# Editing a minibinder against a Nocardioides sigma factor

The target is a sigma-70 family RNA polymerase sigma factor from Nocardioides.

Target sequence: MDEDPAGEHRLVDRARRGDPDAWELLYRRAYPRLIAFARRRLMAEEQAEEAVSETMARAMDAIGRYRPGSSGIEGWLFGIARNVVLESYRSSGRHRATDPTSLTAIAATPAQGSPEHAVLVTEERRMLVTAFERLSAADRELLELRVLAGLDAQQVGALTGRRAGAVRTAQSRALARLRTNFEGLMA

Starting binder sequence: MIESLEELREALVANGVISPGSRVRAALRFAPDDPVQLLVLYDDDGRLHAEPVRVYSDDRVEVLADD

Predicted starting complex, target first:
């Protein structure tokens, strides 16, 4: 179903009033991307689930301050999730729980491993995963926020302490480095 | 739904994202939701391109590169 701007506005208003059906809908819509983001960064499935739960709890506390933007309510949720994950890094010590198979699995953990997406798996996709993993942590995060979370350059800038123009430049450079890494693997 | 690189290529061509002569080399998928978010690598005119896209269940394609 297409996102209806008037419908999203009503959903947000209902969420502000504490309507549990509105929160359930927001949760169901956002969960696949939130859990994928958390799983790429946290070692244990239990931690990833807790990060998503904490994200929703904080969203409920903060929804009164939400201002509609180009990425909408789901992009806003993603900003909260990023903060939750960063706090989890600090509490569990510094480590990157990156799972490259999460990216290669077109089946990167649909809730229970969906085989219908395996068709996009090729040798060149494996090389693309390797090329992506060779990017710096900052480049990988930038591309995930832009693609996975759908945040615009201004929103990513707010999260990372950069101006929107700097975010767009960094994205272009990250994509160029990805292409260079991929071409190097083909040789 | 998109189930192969050839289906992905056909959807991208139909939506004017890439030319009919382009070859899709690979795609990264970040989450298995609707729409599907992909980072697609393709060759066009001897040049390699990387495009972040969304592919909807009705095969509409939205390019995410320049907002």
């Amino acid at each position: 179903m297409d996102e209806d701007p008037a419908g999203e506005h009503r959903l947000v208003d209902r969420a502000r009033r504490g309507d549990p059906d509105a929160w359930e809908l927001l949760y169901r819509r956002a969960y696949p991307r939130l859990i994928a983001f958390a799983r790429r960064r946290l070692m244990a499935e239990e931690q990833a689930e807790e990060a998503v739960s904490e994200t929703m709890a904080r969203a409920m506390d903060a929804i009164g301050r939400y201002r509609p933007g180009s990425s909408g309510i789901e992009g806003w949720l993603f900003g909260i999730a990023r903060n939750v994950v960063l706090e989890s890094y600090r509490s569990s010590g510094r480590h990157r729980a990156t799972d490259p198979t999460s990216l290669t699995a077109i089946a990167a953990t649909p809730a229970q491993g969906s085989p219908e997406h395996a068709v996009l798996v090729t040798e060149e996709r494996r090389m693309l995963v390797t090329a992506f993993e060779r990017l710096s942590a900052a480049d990988r995060e930038l591309l995930e926020l832009r693609v996975l979370a759908g945040l615009d350059a201004q929103q990513v800038g707010a999260l990372t302490g950069r101006r929107a123009g700097a975010v767009r430049t960094a994205q272009s450079r990250a994509l160029a480095r990805l292409r260079t890494n991929f071409e190097g693997l083909m040789a | 739904m998109i189930e192969s690189l050839e289906e992905l290529r056909e959807a991208l061509v139909a939506n004017g994202v890439i030319s009919p002569g382009s070859r899709v080399r690979a795609a990264l998928r970040f989450a298995p939701d609707d729409p599907v978010q992909l980072l697609v690598l393709y060759d066009d005119d001897g040049r390699l391109h990387a495009e972040p896209v969304r592919v909807y269940s009705d095969d509409r394609v939205e390019v995410l590169a320049d907002d």

All structures and outcomes here are computed predictions, and none has been measured in an experiment.

## 1. R25K+L39M+L48K+D67R

The calculation strongly disfavors R25K+L39M+L48K+D67R against the starting design, which remains the reference. In that design, binder R25 and D67 form salt bridges with target E124 and R146, respectively. Binder L39 rests on target L178, and binder L48 lies across target R179, F182 and E183.

The mutant has no reliable placement, so its contacts cannot be read. L48K puts a charge against an aromatic ring and D67R turns an attraction into a likely repulsion. Either could hurt, but the edits cannot be judged separately.

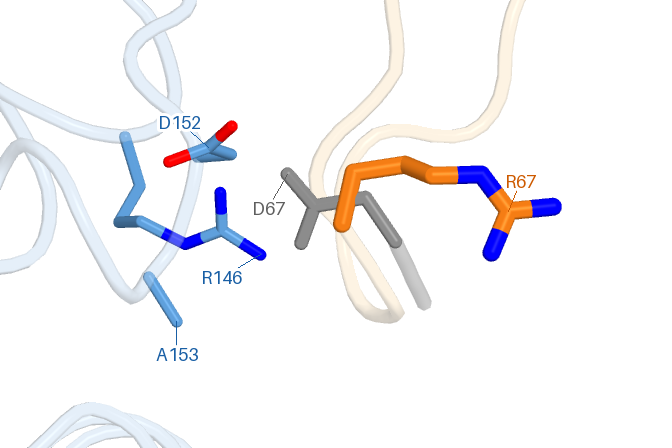
D67R, with the old side chain in gray, the new one in orange, and target R146, D152 and A153 in blue. Here and below, any dashes link polar atoms that lie close in one sampled model; some don't hold up in repeat predictions, and the text doesn't count them.

## 2. N15S

N15S is neutral and is not kept. Position 15, in the binder's first helix, has no lasting contact with the target as either asparagine or serine, which probably explains the indifference. Elsewhere, binder R23 gains a salt bridge to target E124, while the backbone of binder A65 loses its hydrogen bond to target Q171.

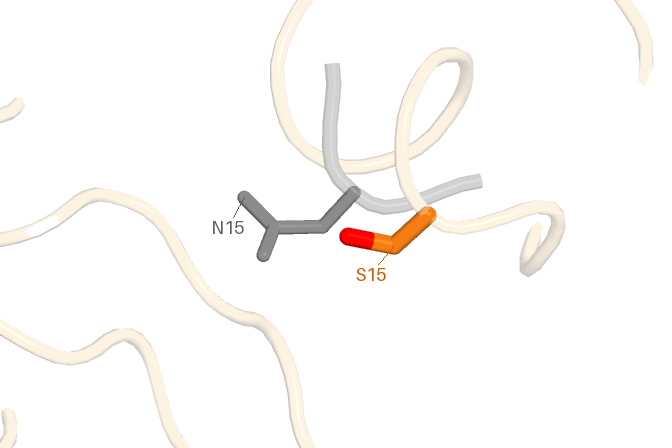
N15S, with no target residue near enough to be drawn.

## 3. E3R+L28I+F30N+L39Y

The mutant E3R+L28I+F30N+L39Y is disfavored, and the reference stands. Binder L28 spans target L128, V129 and F132, whereas isoleucine reaches only L128. Binder F30 sits among target L103, F132, E144, V147 and L148; asparagine retains L148 and hydrogen-bonds to target R40. Binder Y39 loses the leucine's contact with target L178, binder R3 only grazes target A111, and the pose shifts.

Thinner coverage of the target's hydrophobic surface is the likely cost, though it cannot be assigned to one edit.

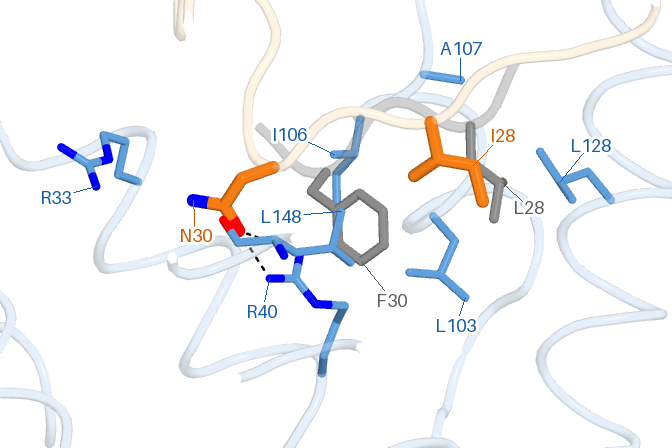
F30N and L28I, with target R33, R40, L103, I106, A107, L128 and L148.

## 4. D66N

The calculation has no preference about D66N, so it is left out here. Aspartate at this position in the binder's tail has no steady partner. Asparagine lies against target R168 and Q171 and hydrogen-bonds with target R168 and S172, while binder A65 loses its backbone bond to target Q171. Exposed polar groups already bond well to water, which may be why the new contacts bring no net gain.

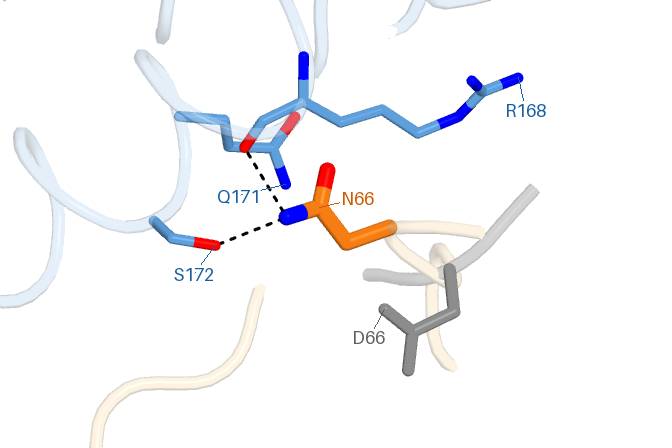
D66N, with target R168, Q171 and S172.

## 5. P52A

P52A is favored by the calculation and becomes the reference. The proline, in the binder's third strand, presses on target V147; alanine only brushes target V147 and L175. The gains appear on the binder's second strand, where Q37 now hydrogen-bonds to the backbone of target V147 and L148, and binder L39 reaches target F132. Binder L28, A31 and A50 give up some packing.

Proline lacks a backbone NH and often fits strands poorly, so its removal may let the sheet settle better against the target.

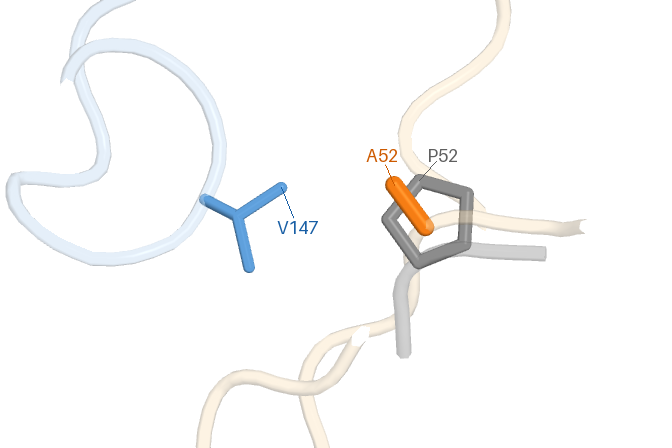
P52A, with target V147.

## 6. S4L

S4L makes no appreciable difference and is dropped. Neither serine nor leucine holds a contact with the target from this loop near the binder's N terminus, so the added hydrophobic surface apparently goes unused. Binder Q37 loses its bond to the backbone of target L148 without evident penalty.

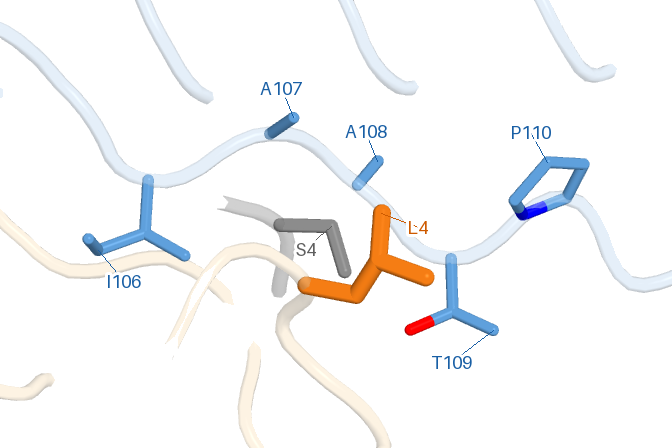
S4L, with target I106, A107, A108, T109 and P110.

## 7. L39V

With L39V the mutant comes out level with the reference, which keeps its leucine. From the binder's second strand, L39 touches target F132, V147 and L178, while valine touches target L175 instead. A smaller aliphatic side chain seems acceptable here, perhaps because it still finds a nonpolar partner.

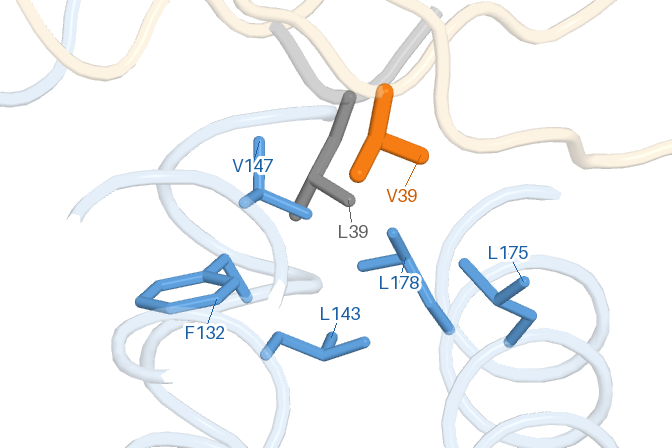
L39V, with target F132, L143, V147, L175 and L178.

## 8. R29A

R29A is neither favored nor disfavored, and is not carried forward. This binder loop arginine only skims target L103 and I106, and alanine has no persistent contact, so there seems little to lose. The hydrogen bonds from binder Q37 to the target backbone also disappear, a hint that they are not indispensable.

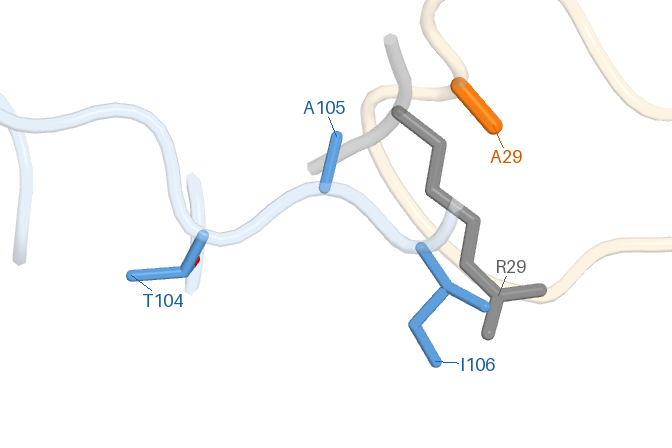
R29A, with target T104, A105 and I106.

## 9. Q37I

The calculation disfavors Q37I, so glutamine stays in the binder's second strand. Both side chains lie against target V147, but isoleucine cannot reproduce the amide's hydrogen bonds to the backbone of target V147 and L148. Packing of binder D33 on target R33 and binder D66 on target R168 also goes.

Since R29A loses the same hydrogen bonds harmlessly, their absence is probably only part of the explanation. A branched, nonpolar side chain may also fit badly beside polar backbone groups.

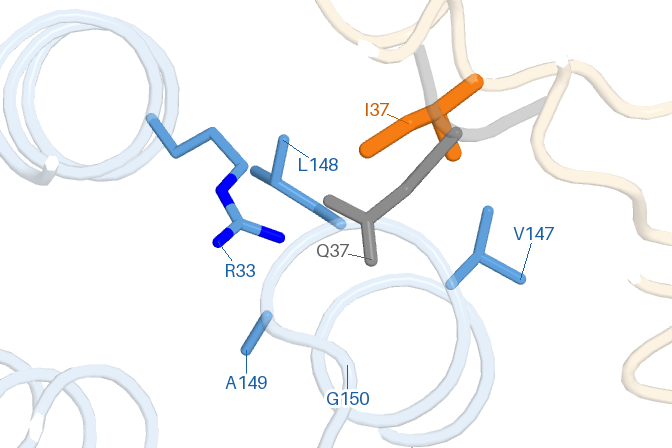
Q37I, with target R33, V147, L148, A149 and G150.

## 10. L41W

L41W is neutral in the calculation and is not adopted. Binder L41, on the second strand, contacts target L128 and F182, but tryptophan finds no stable contact. The pose shifts: binder R25 and A26 meet target F182, and binder L28 trades target F132 for V129. The rearrangement may compensate for a ring too bulky to take the leucine's place.

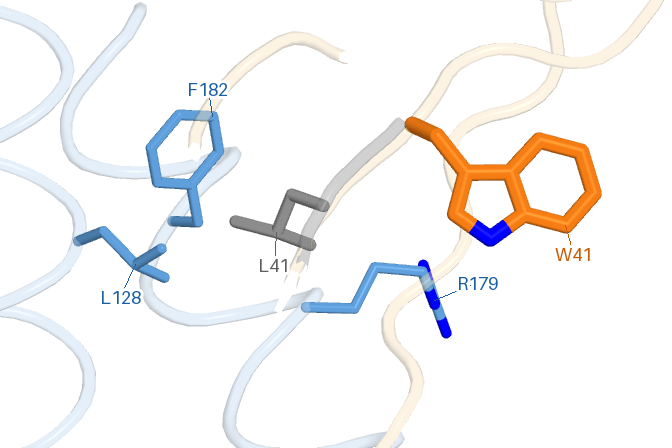
L41W, with target L128, R179 and F182.

## 11. L5G

L5G fares about as well as the reference, which is retained. The leucine, in the binder's first helix, has no regular target partner in this design. Glycine makes a main-chain hydrogen bond with the backbone of target A107, and binder D66 leaves target R168. Any benefit from the new bond may be offset by glycine's low helix propensity.

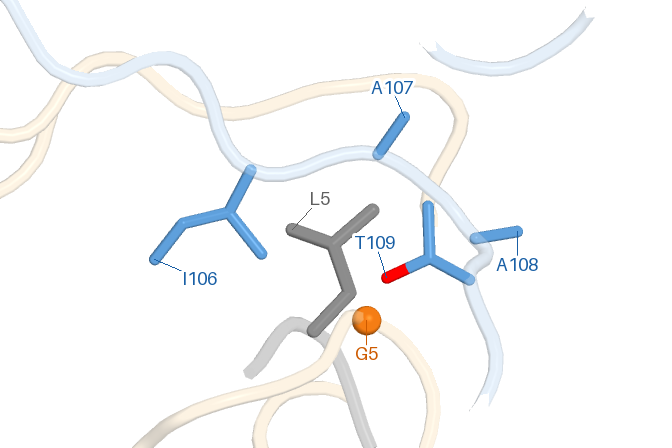
L5G, with target I106, A107, A108 and T109.

## 12. D66E

The calculation is indifferent to D66E, and the edit is set aside. In the current reference, binder D66 leans on target R168; glutamate preserves the charge but loses that contact. Together with D66N, this suggests that contacts at this tail position carry little weight.

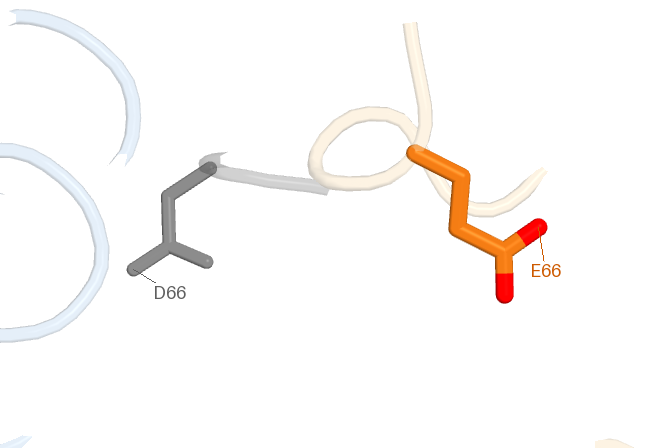
D66E, with the old binder laid onto the new pose and no target residue close enough to draw.

## 13. P35V

P35V leaves the outcome essentially unchanged, so the proline remains. It sits in a binder loop at the fringe of target R33, and valine makes no sustained contact. Binder D33, Q37 and D66 shed contacts without apparent cost. Unlike the strand proline at position 52, this one shows no sign of hindering the fit.

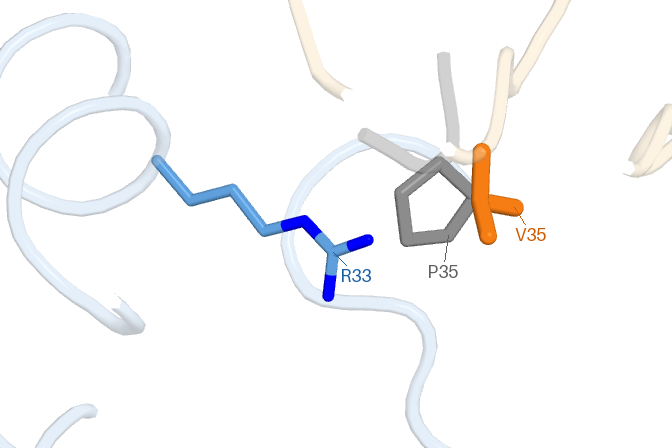
P35V, with target R33.

## 14. L5Y+R23G+L48K+L64F

L5Y+R23G+L48K+L64F is strongly disfavored and is discarded. In the reference, binder L5 has no steady contact and binder R23 hardly reaches target E124. Binder L48 covers target R179, F182 and E183, while binder L64 touches target V147 and bonds through its backbone to target Q171. The mutant cannot be placed with confidence.

L48K also appears in the first mutant, making lysine beside target F182 a reasonable suspect. It is never tested alone, however, and glycine in a strand or extra bulk at position 64 could contribute.

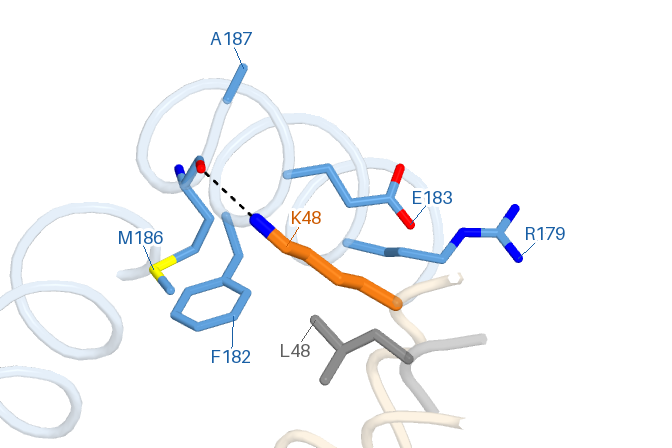
L48K, with target R179, F182, E183, M186 and A187.

## 15. S4T+R25L+F30L+D66N

The calculation favors S4T+R25L+F30L+D66N, and all four edits enter the reference. Binder F30 contacts target L103, F132, E144 and L148, whereas leucine settles on target V147 and L148. R25L gives up the salt bridge to target E124, leaving glancing contacts with target E124, F182 and M186. Binder position 4 still lacks a steady partner, and position 66 loses target R168.

Meanwhile, binder A26 gains target F182 and binder A31 gains target L148. Closer nonpolar packing along the first strand and its adjoining loop is a plausible reason for the gain, but no single edit can claim it.

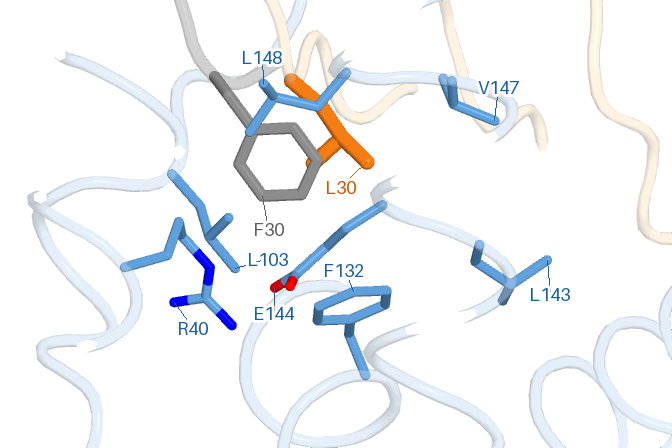
F30L, with target R40, L103, F132, L143, E144, V147 and L148.

## 16. H49Y

H49Y is disfavored by a wide margin, and histidine is kept. Binder H49, on the third strand, makes only marginal contact with target R179, yet the tyrosine mutant has no dependable pose. The contacts do not explain so large an effect. Possibly the larger ring disturbs the strand that presents binder L48 and A50.

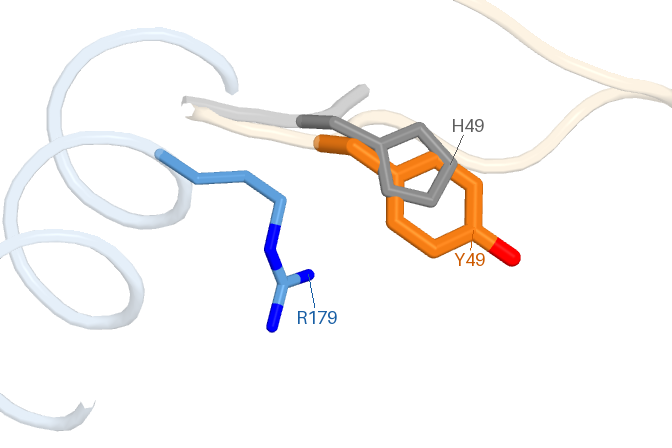
H49Y, with target R179.

## 17. D33S

D33S is favored and is carried into the reference. The binder's loop aspartate forms a salt bridge with target R33, while serine has no consistent target contact. Elsewhere, binder L5 now packs against target V121. An exposed salt bridge can be worth little, and releasing this one may let the binder sit differently, although the local contacts alone do not account for the gain.

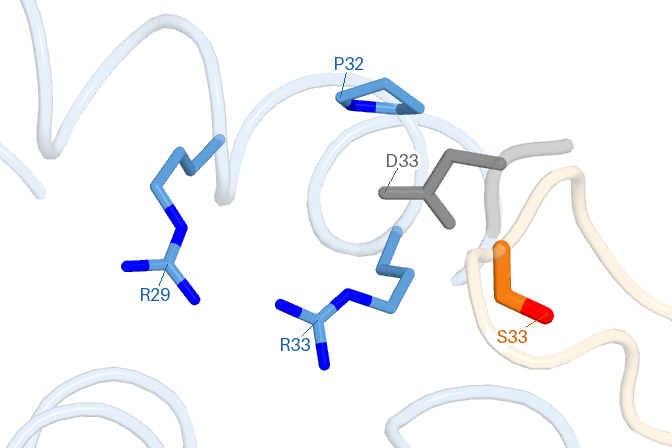
D33S, with target R29, P32 and R33.

## The resulting design and what the target wants

The best design carries S4T+R25L+F30L+D33S+P52A+D66N. The calculation strongly favors it over the start and predicts its interface with confidence.

Final binder sequence: MIETLEELREALVANGVISPGSRVLAALRLAPSDPVQLLVLYDDDGRLHAEAVRVYSDDRVEVLAND

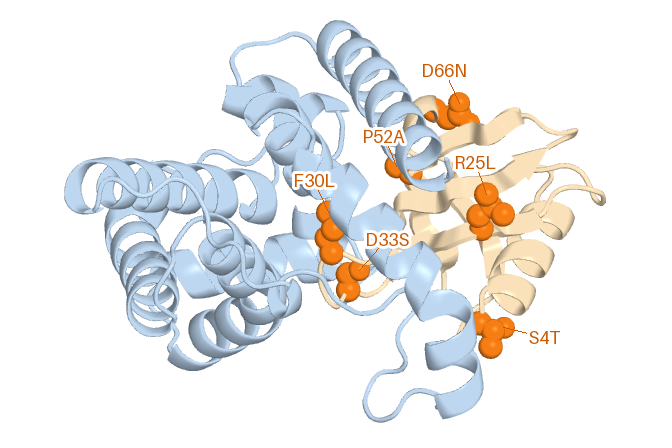
The whole final complex, with the target in pale blue, the binder in pale orange, and side chains that differ from the start as orange spheres.

The predictions favor a binder that lays small and medium aliphatic side chains against the target's helices. Binder A26, L28 and L41 gather around target L128, with A26 and L41 also reaching target F182. Binder L30, A31 and L39 together cover target F132, V147 and L148, and binder L48 and A50 follow the target helix bearing L175, R179 and F182. Alanine is preferred to proline at binder position 52. Valine at 39 and tryptophan at 41 are tolerated but bring no advantage.

Around this patch, the predictions prefer glutamine to isoleucine at binder position 37, beside the backbone of target V147, and serine to aspartate at binder position 33. In the tail, binder L64 and D67 engage target R146, which suits an acidic residue at 67, though that preference is not tested alone.

The clearest edits to avoid are H49Y and Q37I, each disfavored by itself. Lysine at binder position 48, charge reversal at 67, and polar replacements at 30 and 39 are suspect, but only on evidence from combined edits. Overall, the predictions favor keeping the nonpolar face well fitted over adding polar contacts at its rim.